Side-chain edits to a minibinder against a bacterial Rrf2 family transcriptional regulator

Target sequence: MQITRQSEYAIKTLIEIAKAPFGEVLSTKFIAEQQDIPEDFLKKTIKLLSMGDLVTTQRGTRGGVRLAKPAEKITVADIVSSIEGPIALNVCLSPGYECPNKSNCKVSGVLAKAQHAMLKELKNVTLDELV

Starting binder sequence: DDEEEDRRLERAIEFFANEFLEAFGEILEEAPDGDRDELERAAEFLVAYYANQLQRYAIYNLDDDDDDDDVRRFKRHTRRFRREVRRRARRLLQ

In silico complex, binder last:
Amino acid sequence: MQITRQSEYAIKTLIEIAKAPFGEVLSTKFIAEQQDIPEDFLKKTIKLLSMGDLVTTQRGTRGGVRLAKPAEKITVADIVSSIEGPIALNVCLSPGYECPNKSNCKVSGVLAKAQHAMLKELKNVTLDELV
Amino acid sequence: DDEEEDRRLERAIEFFANEFLEAFGEILEEAPDGDRDELERAAEFLVAYYANQLQRYAIYNLDDDDDDDDVRRFKRHTRRFRREVRRRARRLLQ
Repeated sequence: MQITRQSEYAIKTLIEIAKAPFGEVLSTKFIAEQQDIPEDFLKKTIKLLSMGDLVTTQRGTRGGVRLAKPAEKITVADIVSSIEGPIALNVCLSPGYECPNKSNCKVSGVLAKAQHAMLKELKNVTLDELV
Repeated sequence: DDEEEDRRLERAIEFFANEFLEAFGEILEEAPDGDRDELERAAEFLVAYYANQLQRYAIYNLDDDDDDDDVRRFKRHTRRFRREVRRRARRLLQ
């Protein structure tokens, strides 16, 4: 797993929405313009965020996107996992994966500590802290 | 059309469910005396991983407009997918 440009755009998108009062609907065109994101790519990103219950979309002349829950209840880990799936540095660090070298591998132990530190940081930062 | 999209979605669900079972089966073969809590966490990681793969497939291959009905449909199928693979994982752990 790696953090991609789509994850960066997802974070920027949510920051833009969170600047507005909670419940306010922003158009995808406005978000794309403000954050310099290709609109087609933004639309797919918003759908992934909606699948993860971070945003709600609506149709019509007042259509667009709004937060599905308060910004202080959305962690950066939530955003990244909605885009990339569950976070792990490599397959050997996935919960329950039995690496053939795990019992004898000091490298796996160092990477497990690094993954834990990364996840701790991503889970401790909420969207409201980024606005 | 909707009927073709439903068939493709059903095929994708079956594909990712088989990938889930293959991956979890390998974990069980490699750790026959594995701790039950760790194996359950591995299953949940794989559920989340393949659910995300299914969601990405649906959005990139089956969604050709900005309709909320597509997202709701994909969410329902993803919930069904999660239940199905969890059920299969529990049977393998028995």

The site on the Rrf2 regulator combined a helical face, bearing K44, K47, L48 and M51, with a stretch running from I83 through the G85 and P86 loop to P95. The 94-residue binder laid its second helix across both, while an acidic loop and its third helix met target K47, M51, D53, T57 and R59. All structures and outcomes were computational predictions, and none was measured in the laboratory. Each trial edited the best binder so far, called the baseline.

Trial 1 made the edit R41K in the second helix, where the arginine had no lasting contact with the target. Relative to the baseline, the variant was predicted to be an equivalent binder, and it was not kept. The lysine also stayed free of the target, so the exchange of positive side chains probably left the interface undisturbed.

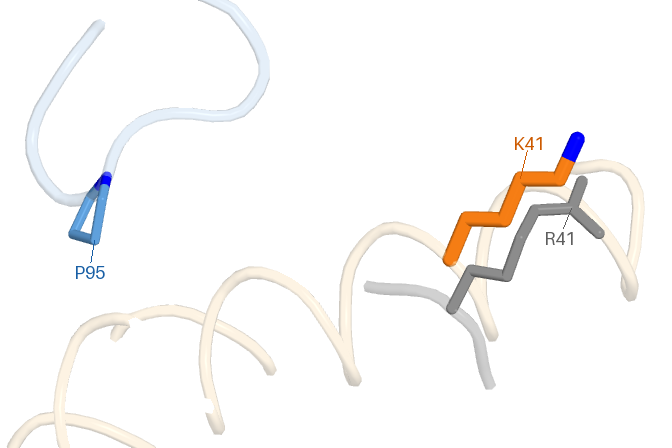
Binder edit R41K near target P95, with the old side chain in gray, the new one in orange and the target in blue. These views use one predicted model apiece and draw its polar contacts as dashes; the description keeps to bonds found in a majority of the models.

Trial 2 combined I27M and F74V. In the first helix, I27 grazed target G96, and in the third, F74 rested on target M51. The effect on predicted binding was neutral, and the baseline stood. M27 made no steady contact, V74 still met target M51, and binder I59 now reached that methionine too, which may have offset the loss of the ring.

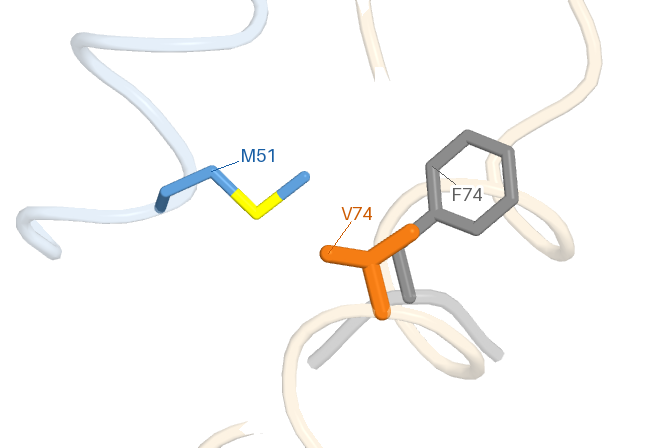
Binder edit F74V beside target M51.

Trial 3 introduced I27H and F74Y, again replacing the isoleucine near target G96 and the phenylalanine on target M51. The pair seemed to help modelled binding, and both edits entered the baseline. H27 had no stable partner, while Y74 lay against target M51. Tyrosine keeps an aromatic face for the methionine and adds a hydroxyl suited to a partly exposed position, but the contacts did not explain the gain, and neither edit was tested alone.

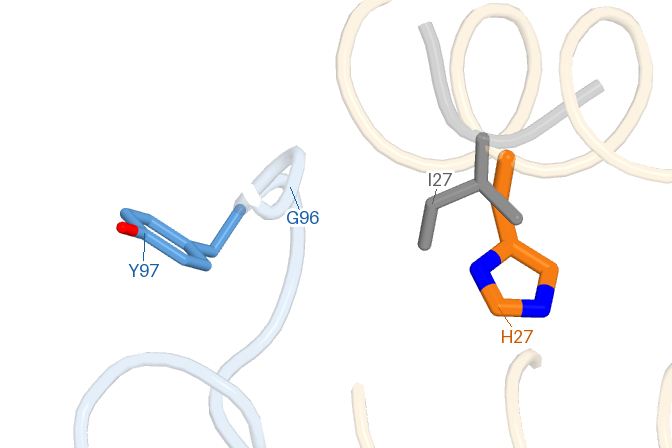
Binder edit I27H with target G96 and Y97.

Trial 4 paired L46R with K75R. In the second helix, L46 lay against target P95. In the third, K75 hydrogen-bonded to the target's S50 backbone, leaned on its M51 and formed a salt bridge with its D53. The result was a poorer predicted binder than the baseline and was set aside. R75 preserved all of the lysine's interactions, whereas R46 only brushed the proline. Lost nonpolar packing at position 46 was thus the likelier cause, although the edits were not separated.

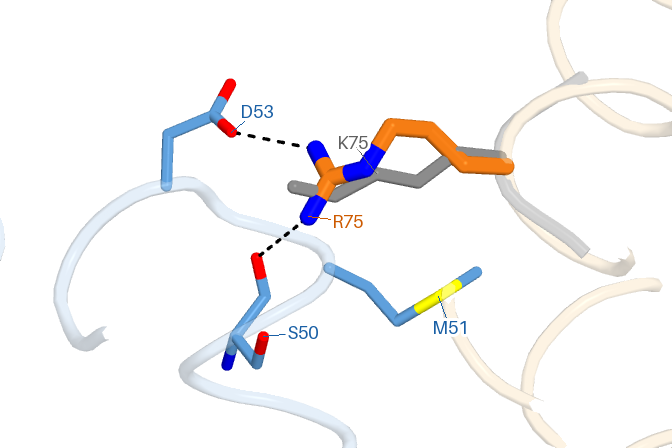
Binder edit K75R with target S50, M51 and D53.

Trial 5 made the edit F45I in the second helix, where the phenylalanine spanned target P86, A88, S94 and P95. The effect on computed binding was detrimental, so F45 stayed. The isoleucine retained only a glancing contact with target P86. A shorter, branched side chain apparently could not cover this loop as the flat ring had, and prolines are common partners for aromatic rings.

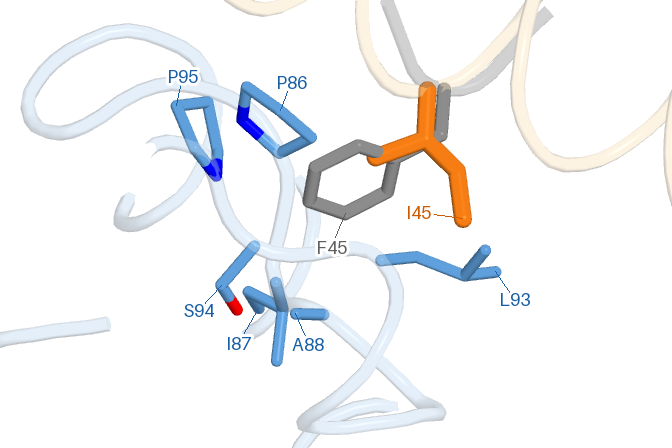
Binder edit F45I with target P86, I87, A88, L93, S94 and P95.

Trial 6 tested Q55V, at a second-helix glutamine that sat against target M51. The edit appeared to help predicted binding and was carried forward. Valine touched the same methionine, so the gain plausibly came from the character of the contact, with a compact hydrocarbon replacing a flexible polar side chain against a nonpolar partner.

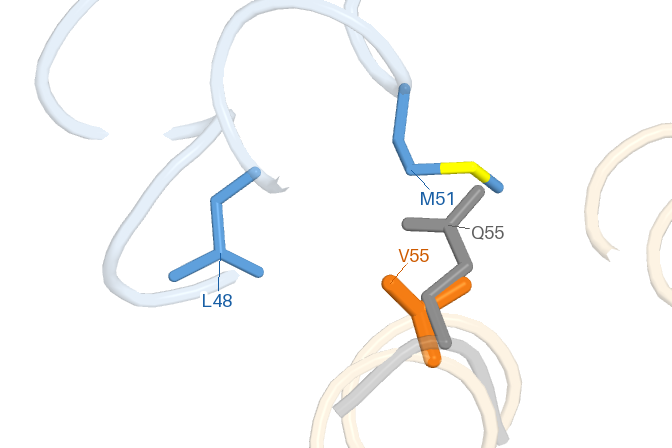
Binder edit Q55V with target L48 and M51.

Trial 7 made the edit I59V one helical turn further along, where the isoleucine nestled among target K44, K47 and L48. The modelled binder was equivalent to the baseline, which kept I59. Valine held the same neighbors and added a hydrogen bond from its backbone to target K44, suggesting that a slightly smaller branched residue could fill the same role.

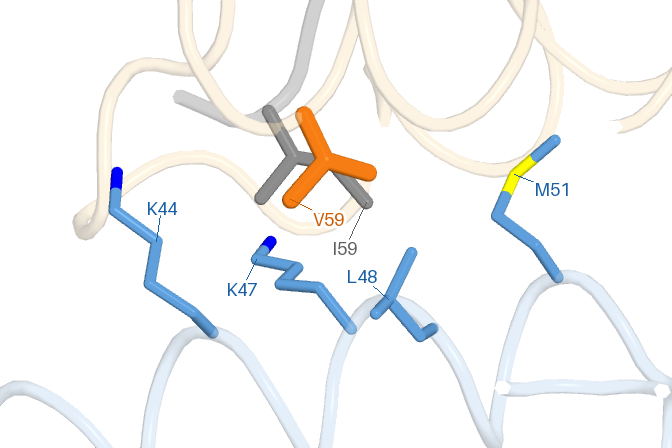
Binder edit I59V with target K44, K47, L48 and M51.

Trial 8 introduced D69E in the third helix, at an aspartate in marginal contact with target R59. The predicted effect on binding was neutral, and the edit was dropped. The glutamate found no steady partner, and binder D65 came close to the like-charged target D40. The original contact was probably too slight for its loss to register.

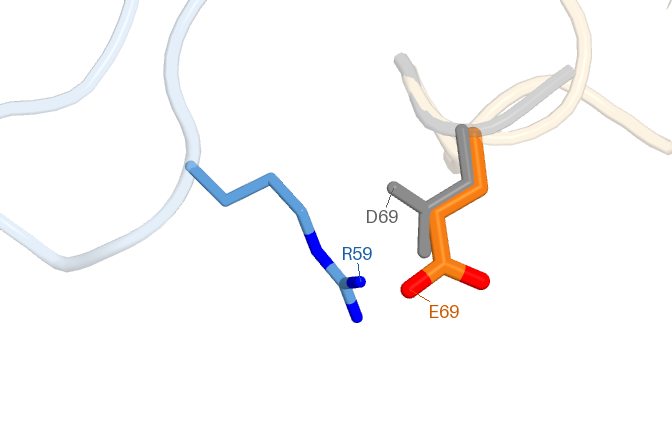
Binder edit D69E near target R59.

Trial 9 tested V71A, shortening a third-helix valine seated on target S50 and M51. This seemed to hurt predicted binding severely, and V71 was retained. Alanine scarcely reached either target residue. Although alanine favors helices, removing the valine's methyl groups likely left a gap where the third helix met the target.

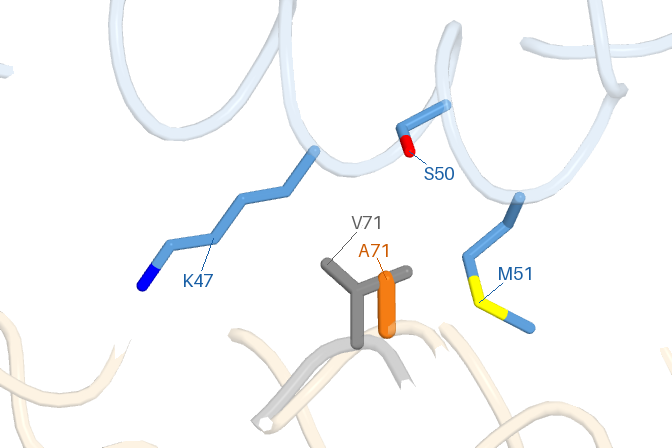
Binder edit V71A with target K47, S50 and M51.

Trial 10 combined E30L and R56A. In the first helix, E30 skimmed target Y97, E98 and C99. In the second, R56 lay along target L48 and hydrogen-bonded to target Q6 and the backbone of target I83. Relative to the baseline, the variant was predicted to be a far poorer binder, and it was discarded. L30 settled on target C99 and binder Y60 gained contact with target L48, but A56 lost the hydrogen bonds and most of the packing. Removal of the arginine was the more plausible cause, though a contribution from E30L could not be excluded.

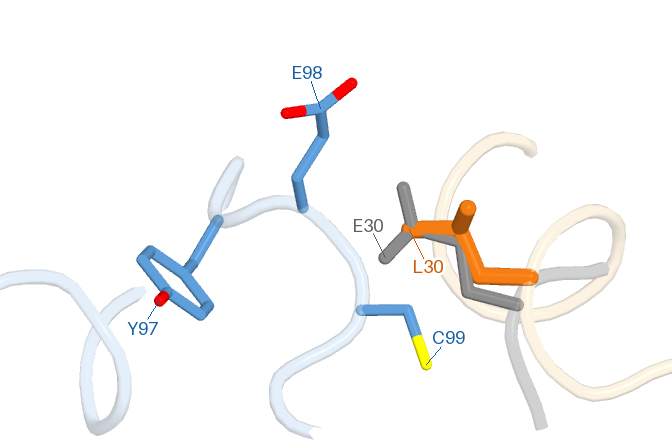
Binder edit E30L with target Y97, E98 and C99.

Trial 11 made the edit D63E in the acidic loop, where the aspartate rested against target K47 in a salt bridge. Its effect on modelled binding was neutral, and D63 remained. Glutamate kept both the packing and the salt bridge, presumably because the flexible lysine could accommodate a longer acid.

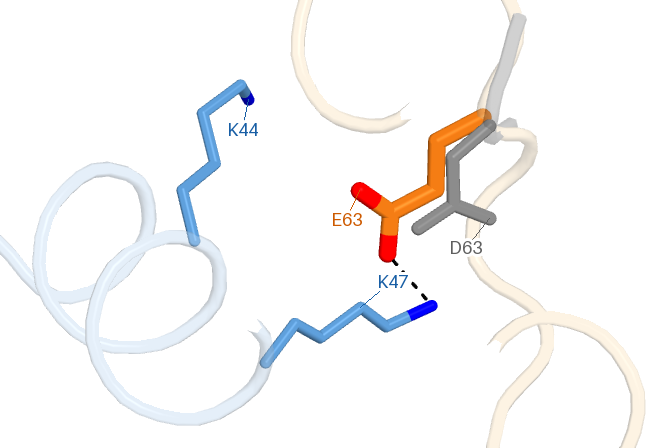
Binder edit D63E with target K44 and K47.

Trial 12 joined N52T to D63E. In the second helix, N52 lay over target G85, while D63 paired with target K47. The combination appeared to hurt computed binding greatly and was not adopted. T52 still touched the glycine, but E63 no longer held the lysine. Since D63E alone had been neutral, the loss pointed to N52T, by itself or in concert with E63. Threonine branches close to the backbone and may have fitted poorly against the target loop, shifting the binder.

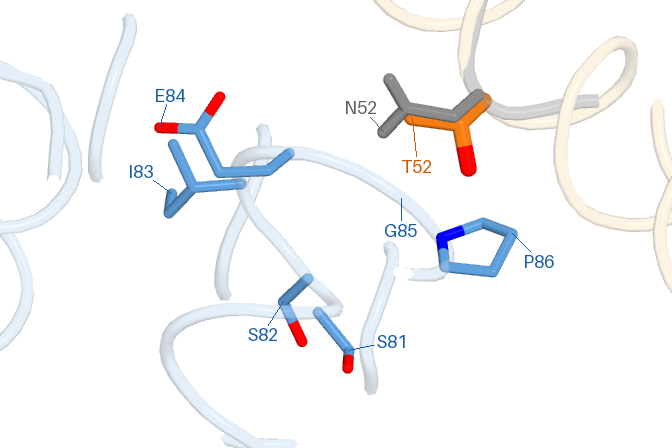
Binder edit N52T with target residues S81 through P86.

Trial 13 tested D68Q in the third helix, at an aspartate then salt-bridged to target R59. The edit gave an equivalent predicted binder, leaving the baseline unchanged. Glutamine gave up the charge pairing but stayed against the arginine. That salt bridge probably contributed little, as is common for those exposed to water.

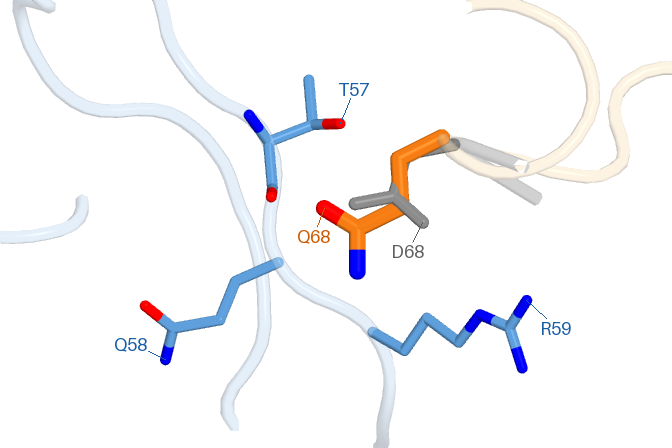
Binder edit D68Q with target T57, Q58 and R59.

Trial 14 introduced D66L at a loop aspartate with no persistent target contact. The effect on predicted binding was detrimental, and the aspartate was kept. Leucine did reach target K47 and T57, so the contacts alone did not account for the loss. The aspartate may have supported the loop's shape or complemented the positive charge on this part of the target.

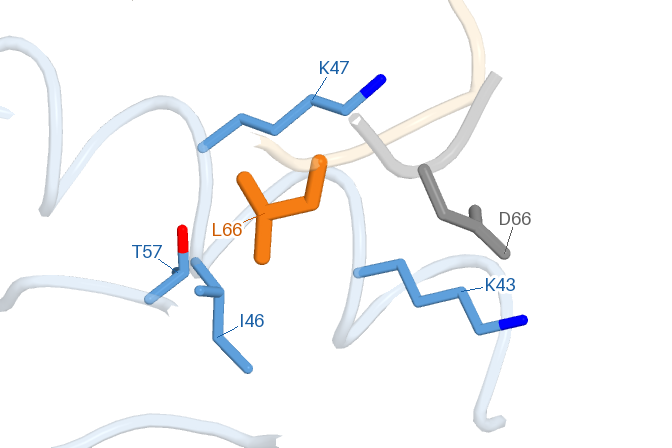
Binder edit D66L with target K43, I46, K47 and T57.

Trial 15 made the edit N52H at the asparagine lying over target G85. It seemed to help modelled binding and joined the baseline. The histidine fitted against target I83, E84 and G85 and hydrogen-bonded to the backbone of I83 and G85, while binder Y49 lost its contact with target P86. The polar ring likely reached main-chain groups that neither asparagine nor the shorter, branched threonine had engaged.

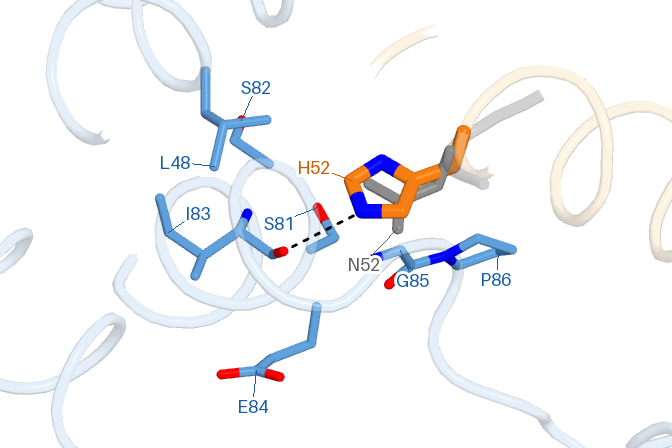
Binder edit N52H with target L48 and residues S81 through P86.

Trial 16 combined I59F and K75I. I59 sat among target K44, K47 and L48, and K75 engaged target S50, M51 and D53. The variant was predicted to be a far poorer binder than the baseline and was rejected. It could not be placed reliably on the target, so no new contacts could be read. The phenylalanine may have crowded a space that accepted isoleucine or valine, and I75 could not have supplied the lysine's polar interactions, but the two effects were not separable.

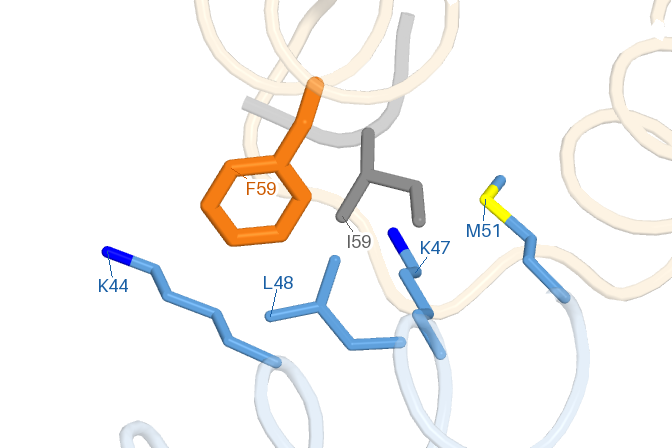
Binder edit I59F with target K44, K47, L48 and M51.

The best design overall was that of trial 15, carrying I27H, N52H, Q55V and F74Y. Its interface was modelled with confidence, and its predicted binding was far better than that of the starting design.

Final binder sequence: DDEEEDRRLERAIEFFANEFLEAFGEHLEEAPDGDRDELERAAEFLVAYYAHQLVRYAIYNLDDDDDDDDVRRYKRHTRRFRREVRRRARRLLQ

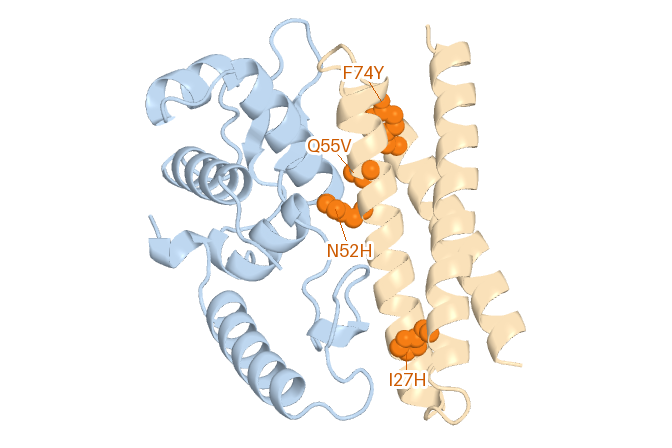
The final complex, with the target in pale blue, the binder in pale orange and the side chains that differ from the start as orange spheres.

Taken together, the predictions favored a close nonpolar fit on the target's helical face. Binder V55 and V71 flanked target M51 alongside Y74, whose benefit was seen only together with H27, and either isoleucine or valine served at position 59. Over the target's P86 and P95 loop, they favored an aromatic ring at binder position 45 and probably a nonpolar residue at 46. Between these patches, they favored side chains able to hydrogen-bond to the target backbone around I83 and G85, namely histidine at 52 and, on the evidence of a paired edit, arginine at 56.

At the edges, the favored design kept an acidic loop facing the target's basic residues and a positive side chain at binder position 75 facing target D53, while modest single edits at 41, 63, 68 and 69 made little difference. The predictions argued against shrinking binder residues 45 or 71 and against leucine at 66, despite its added contacts. Less certainly, because these edits came in pairs, they also disfavored arginine at 46, threonine at 52, alanine at 56, and a bulky ring at 59 combined with loss of the charge at 75.